Nanobody variants against the sulfur carrier protein ThiS

Target, sulfur carrier protein ThiS from Planctomycetaceae: MAELNAQQSPGEIVVTINSQERSLPVEMNLTQLIELLKLEPRYLAIELNGQVISRKLHATTRLTEGDVLEVVTLVGGG
Starting nanobody, numbered sequentially along the chain: QVQLQESGGGLVQAGDSLRLSCTTSGSTSSISVMGWFRQAPGEEREFGASIYSGGSTNYADSVKGRFTISRDNAKNTVYLQMNSLKAEDTAVYYCAALVGITPRRPNLFDYWGQGTQVTVSS

The structures and binding outcomes on this page all come from a structure prediction model; none has been measured.

1. Y52Q, in CDR2, is the only mutation in this variant, and the modelled interaction gets far weaker. The starting design therefore stays as the baseline. There, the binder's Tyr52 rests against Met28 and Gln32 of the target, at the start of a helix and the loop leading into it. With Gln52 the model no longer gives a dependable pose, so no replacement contacts can be read. Glutamine is polar and has no aromatic ring, so the likely loss is the broad, flat surface that tyrosine lays over these two residues.

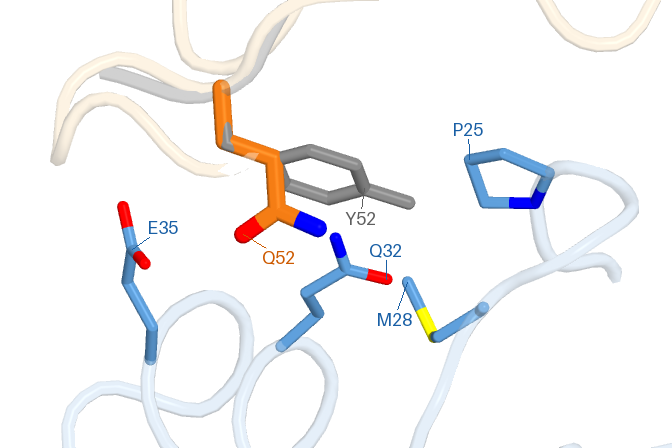
Close-up of Y52Q laid onto the earlier design's pose, with the old side chain in gray, the new one in orange and the target's Pro25, Met28, Gln32 and Glu35 in blue. Only one of the repeated predictions is pictured each time, with dashes for its possible hydrogen bonds; the text goes by what most predictions agree on, which may be fewer bonds.

2. G54I+L98S changes one residue in CDR2 and one in CDR3. The pair is predicted to be strongly damaging, and the baseline is unchanged. In the baseline, Gly54 makes a hydrogen bond through its backbone to the target's Glu35, while Leu98 sits against Pro25 on a strand. Neither new residue can be placed reliably. Ile54 puts a bulky apolar side chain near an acidic residue, and Ser98 gives up most of the apolar surface facing a proline. Either change could plausibly hurt, and this variant cannot say which one matters more.

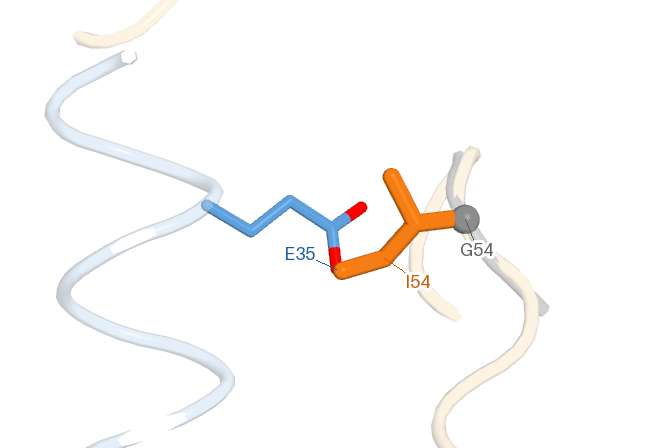
Close-up of G54I laid onto the earlier design's pose, with the target's Glu35.

3. Y52N+I101V returns to Tyr52 and adds a trim in CDR3. A large predicted loss follows, so the baseline stays. Tyr52 covers Met28 and Gln32, and Ile101 reaches into an apolar patch formed by the target's Leu24, Leu36 and Leu37. The pose of the variant is too uncertain to show what Asn52 or Val101 would touch. Asparagine is small and polar, with no ring to replace the one removed, which fits the result of Y52Q. Valine is only slightly smaller than isoleucine, but its share of the loss cannot be separated here.

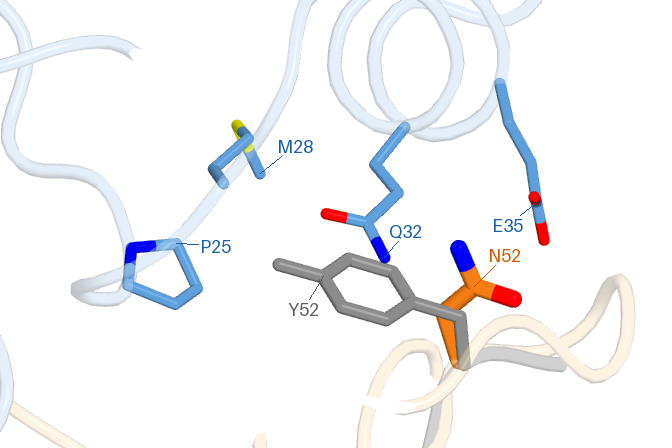
Close-up of Y52N laid onto the earlier design's pose, with the target's Pro25, Met28, Gln32 and Glu35.

4. Y52T+G54S places two small hydroxyl-bearing residues in CDR2. The predicted effect is strongly negative, and the baseline carries on as before. The mutations touch the Tyr52 contact with Met28 and Gln32 and the backbone hydrogen bond from Gly54 to Glu35. The model settles on no trustworthy arrangement for either new residue. Threonine is much smaller than tyrosine and not aromatic, so lost coverage at position 52 is a reasonable suspicion. What Ser54 does by itself remains open, because it is only seen here alongside Y52T.

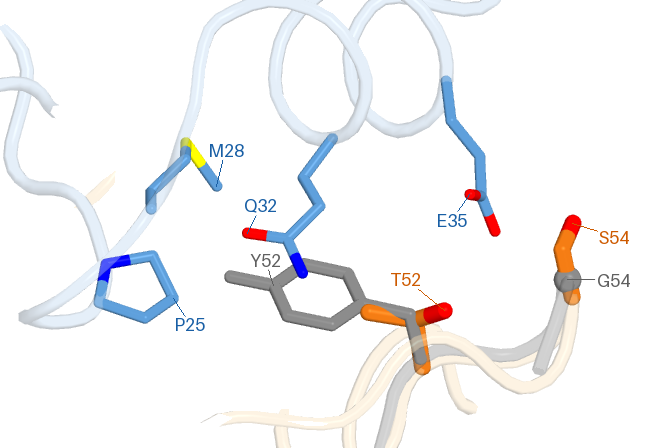
Close-up of Y52T+G54S laid onto the earlier design's pose, with the target's Pro25, Met28, Gln32 and Glu35.

5. Y52I+N107S pairs a CDR2 mutation with one in CDR3, and the modelled interaction becomes much weaker. The baseline is kept. Besides the Tyr52 contacts, this variant alters Asn107, which hydrogen-bonds to Ser9 in a loop of the target. Once again there is no reliable placement from which to read new contacts. Isoleucine is apolar, yet it does no better than the polar residues tried at position 52, which hints that the aromatic ring counts for more than greasiness alone. N107S may contribute to the loss as well.

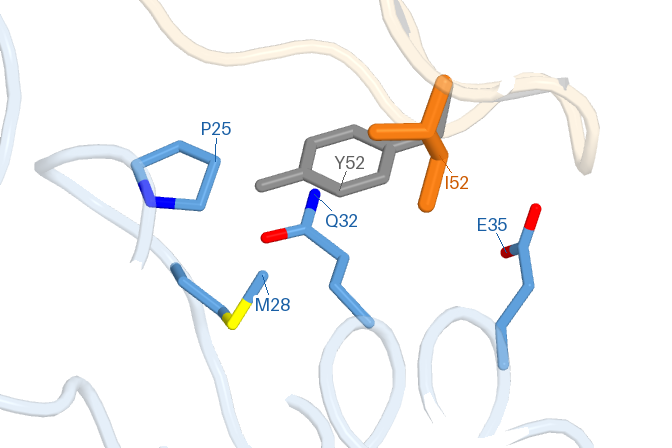
Close-up of Y52I laid onto the earlier design's pose, with the target's Pro25, Met28, Gln32 and Glu35.

6. I101L, a single mutation in CDR3, is predicted to be tolerated: the outcome is about level with the baseline, which is not replaced. Ile101 sits against Leu24 on a strand and against Leu36 and Leu37 on a helix. Leu101 keeps all three neighbors. Isoleucine and leucine are equally apolar and nearly the same size, so this patch probably accepts either shape.

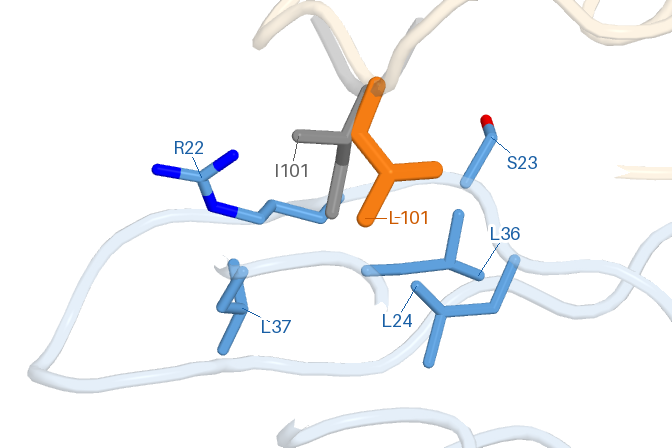
Close-up of I101L, with the target's Arg22, Ser23, Leu24, Leu36 and Leu37.

7. N107Y, also in CDR3 and also alone, brings a predicted loss, plain but not among the largest. The baseline holds. Asn107 forms a hydrogen bond to the target's Ser9, whereas Tyr107 only grazes that residue and the bond is gone. Tyrosine is far larger than asparagine and lacks its amide group, so it probably cannot take over the same polar contact in this spot.

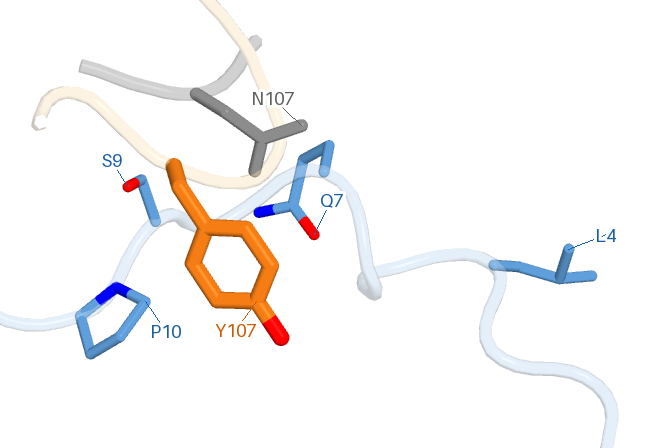
Close-up of N107Y, with the target's Leu4, Gln7, Ser9 and Pro10.

8. G54P+N107S is predicted to be damaging, again to a moderate degree, and the baseline does not change. Pro54 lies against Glu35 but no longer makes the backbone hydrogen bond that Gly54 made. The neighboring Ser53 also loses its hydrogen bond to Glu35. In CDR3, Ser107 makes only slight contact with Ser9 and Glu12, without the bond that Asn107 had. Proline's rigid, less hydrogen-bonding backbone is a plausible cause of the trouble around Glu35, but the two mutations are not tested apart.

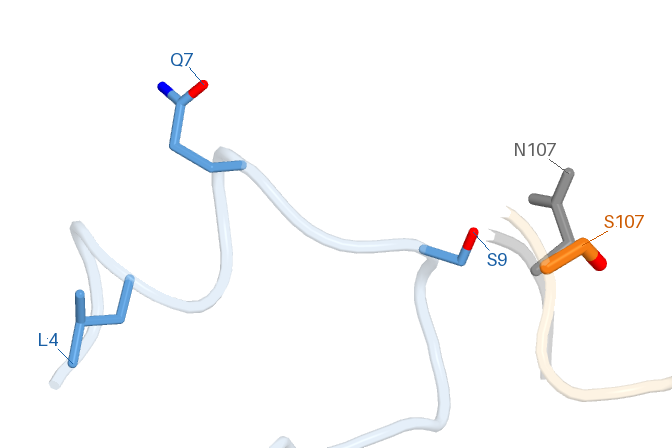
Close-up of N107S, with the target's Leu4, Gln7 and Ser9.

9. S53G+G54S in effect swaps two neighboring CDR2 residues. The modelled interaction gets stronger, and this variant becomes the new baseline. Before, Ser53 hydrogen-bonds to Glu35 with its side chain and Gly54 does so with its backbone. Afterward, Gly53 and Ser54 both bond to Glu35 through their backbones, and the Ser54 side chain adds a further hydrogen bond. Tyr52 now touches Glu35 too. A small polar residue at position 54 appears to suit this acidic neighbor, although the gain belongs to the pair.

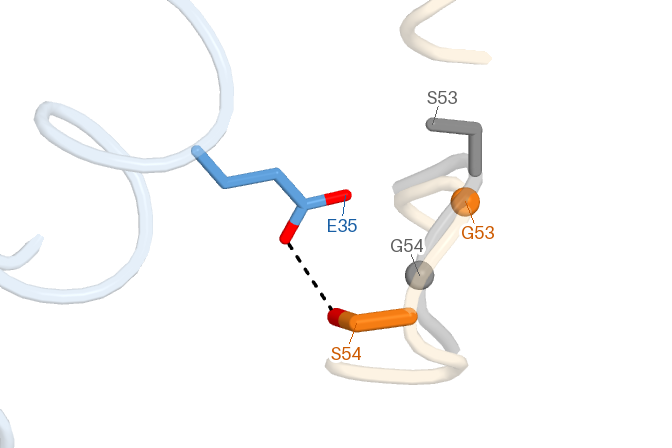
Close-up of S53G+G54S, with the target's Glu35.

10. T102E+L108Y alters two positions in CDR3, and a large predicted loss results. The baseline from the previous variant remains. Thr102 has only faint contact with the target's Arg22 and Ser23, and Glu102 has no steady contact at all, despite the opposite charge of Arg22. Leu108 does much more in the baseline: it makes a backbone hydrogen bond to Glu12 and lies against Glu12, Ser23, Leu24 and Pro25. Tyr108 keeps to Ser9 and Glu12, losing the backbone bond and the other three neighbors. The bulkier, more polar tyrosine probably fits this apolar contact poorly, though T102E may also take part.

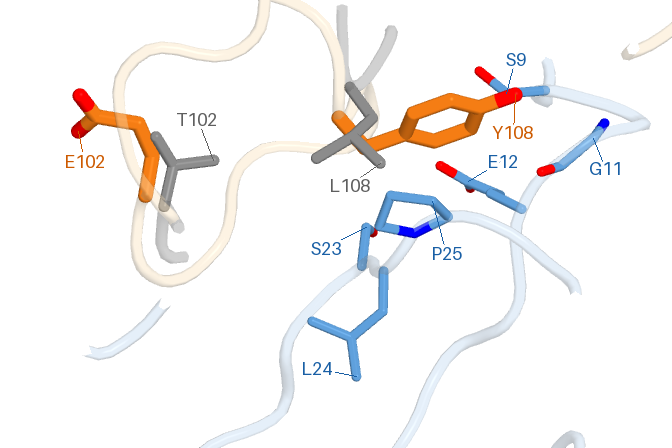
Close-up of T102E+L108Y, with the target's Ser9, Gly11, Glu12, Ser23, Leu24 and Pro25.

11. Y59G+L98R combines a CDR2 mutation with one in CDR3 and is predicted to be severely damaging. The baseline stands. Tyr59 only brushes the target's Glu27, while Leu98 makes a firmer apolar contact with Pro25. The variant has no dependable pose, so the fate of both contacts is unknown. Arginine places a long, charged side chain where leucine meets a proline, a poor match on polarity. That makes L98R a reasonable suspect, but not a proven one.

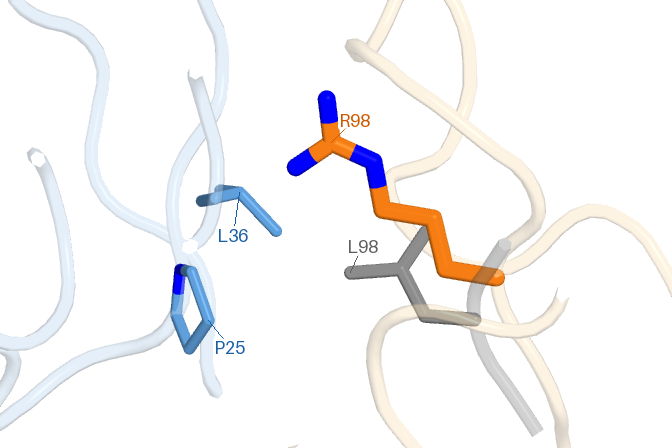
Close-up of L98R, with the target's Pro25 and Leu36.

12. S56T+R105K makes two conservative mutations, in CDR2 and CDR3. No real change is predicted, and the baseline is retained. Thr56 keeps the hydrogen bond to Gln32 that Ser56 makes, as might be expected when one small hydroxyl-bearing residue replaces another. At position 105, the arginine's backbone hydrogen bond to Ser23 disappears, and Lys105 merely skims Glu12 and Ser23. Since the overall outcome holds, that bond may matter little, or something else may offset its loss.

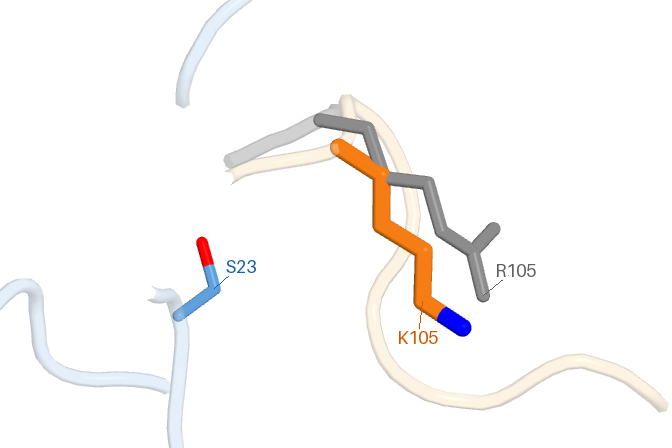
Close-up of R105K, with the target's Ser23.

13. S32Q+T102G joins a CDR1 mutation to one in CDR3. A predicted gain follows, and the variant becomes the baseline. Ser32 makes only marginal contact with the target's Leu36 and Lys38. Gln32 lies against Leu36, and its side chain hydrogen-bonds to the backbone of that residue. Gly102 still touches the target only lightly, near Glu21, Arg22 and Ser23. The longer, polar glutamine gives the clearer explanation, but the contribution of T102G is not isolated.

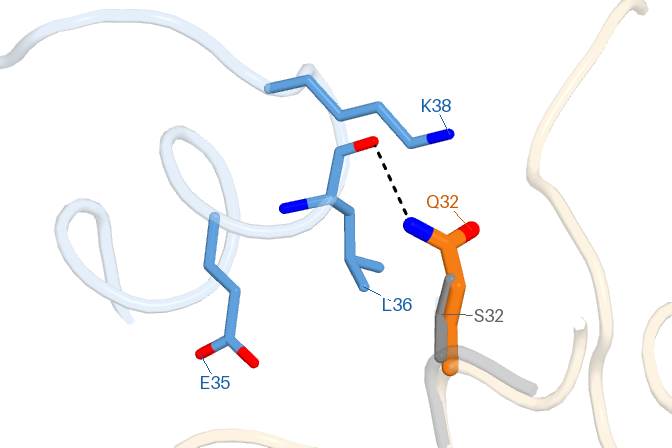
Close-up of S32Q, with the target's Glu35, Leu36 and Lys38.

14. F109Y, a lone mutation at the end of CDR3, is predicted to be advantageous and is carried forward into the baseline. The visible difference is small. Phe109 just reaches Gly11 in the target, and Tyr109 just reaches Gly11 and Pro25. Tyrosine keeps the aromatic ring and adds a hydroxyl group, but contacts this light do not really explain the improvement.

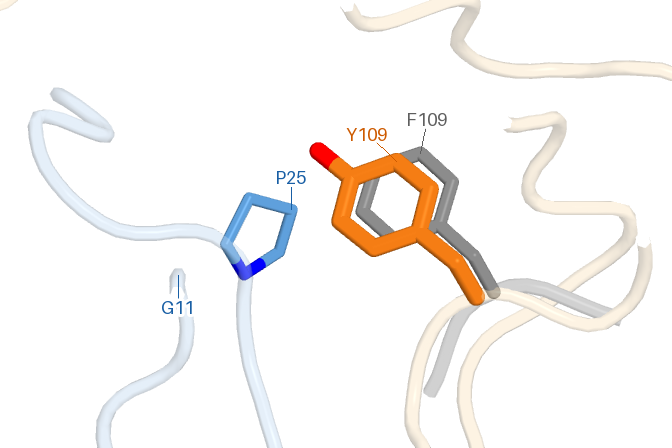
Close-up of F109Y, with the target's Gly11 and Pro25.

15. S54H+Y59R puts two larger or more basic side chains into CDR2, and the modelled interaction gets much weaker. The baseline is left alone. Ser54 bonds to Glu35 through both backbone and side chain; His54 lies against Glu35 but makes neither hydrogen bond, and Tyr52 loses its own contact with Glu35. Arg59 touches Glu27 as faintly as Tyr59 did, so the opposite charges bring no visible benefit. Histidine's greater bulk probably disturbs the close fit around Glu35, though Y59R may add to the damage.

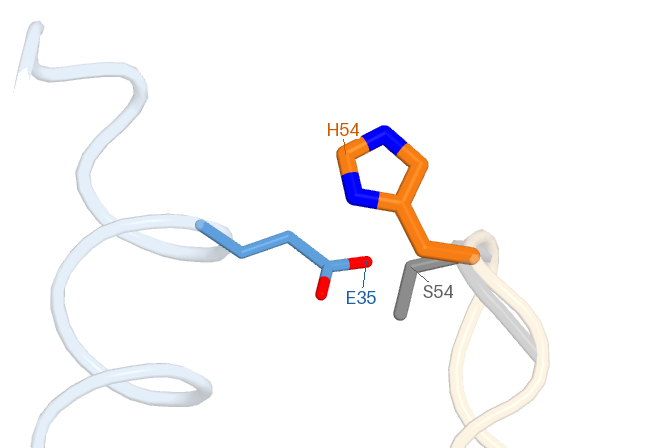
Close-up of S54H, with the target's Glu35.

16. Y52M+N58H alters two CDR2 residues that both touch the target, and the predicted effect is strongly negative. The baseline is not replaced. By this stage Tyr52 covers Met28, Gln32, Glu35 and Leu36, while the Asn58 side chain hydrogen-bonds to Gln32 and to the backbone of Glu27. No reliable pose shows what Met52 or His58 would do instead. Methionine is long and apolar but not aromatic, so its failure fits the pattern at position 52. N58H could be just as harmful, since it replaces a well-bonded asparagine.

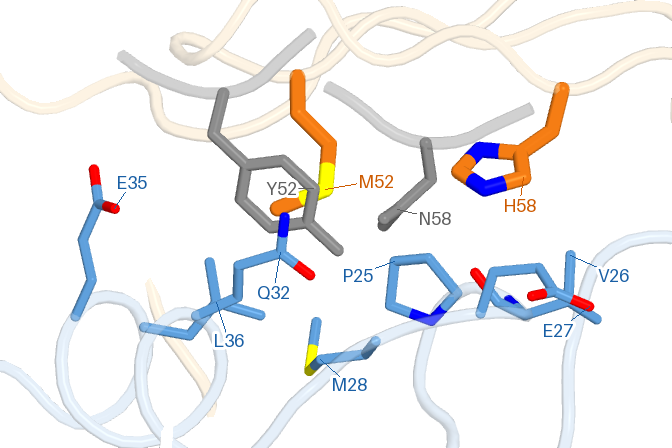
Close-up of Y52M+N58H, with the target's Pro25, Val26, Glu27, Met28, Gln32, Glu35 and Leu36.

The best design overall is the baseline reached with F109Y. It carries S32Q+S53G+G54S+T102G+F109Y, and its predicted gain over the starting nanobody is large.

Final nanobody: QVQLQESGGGLVQAGDSLRLSCTTSGSTSSIQVMGWFRQAPGEEREFGASIYGSGSTNYADSVKGRFTISRDNAKNTVYLQMNSLKAEDTAVYYCAALVGIGPRRPNLYDYWGQGTQVTVSS

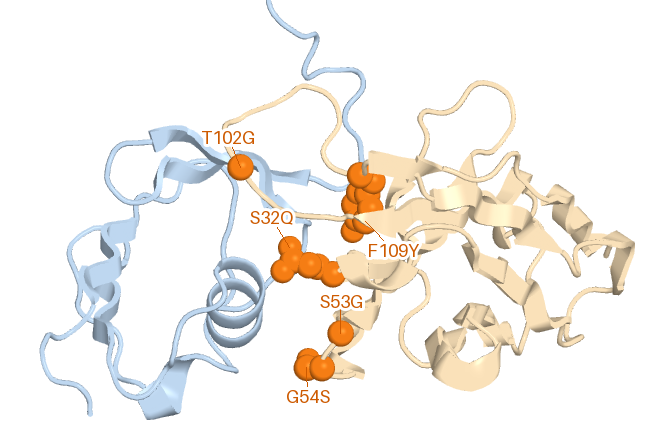
The whole final complex, with the target in pale blue, the binder in pale orange and the side chains that differ from the start shown as orange spheres.

What the predictions favor against ThiS is a binder that combines an aromatic anchor, a compact polar turn and an apolar CDR3. The anchor is Tyr52, over Met28 and Gln32. Y52Q alone is very damaging, and every variant with Asn, Thr, Ile or Met there also fails badly, so the aromatic ring looks worth keeping.

Next to it, Glu35 calls for small residues that can hydrogen-bond. Gly53 with Ser54 is the best pairing seen, while variants carrying Ile, Pro or His at position 54 all lose, each alongside another mutation. Ser54 also appears in a failed variant, but there Tyr52 is missing. Ser or Thr at position 56 can bond to Gln32, and Asn58 is best left in place. In CDR1, a side chain long and polar enough to reach the backbone of Leu36, such as Gln32, seems helpful.

In CDR3, position 101 needs an apolar side chain against Leu24, Leu36 and Leu37, and Ile and Leu serve about equally. Leucine is the safer choice at 98 and 108, where polar, charged or bulkier replacements coincide with large losses, though never in isolation. Position 107 favors Asn over Tyr, and probably over Ser. Tyr109 is predicted to help for reasons the contacts leave unclear. Opposite charge is no guarantee either: neither Glu102 near Arg22 nor Arg59 near Glu27 brings a visible benefit.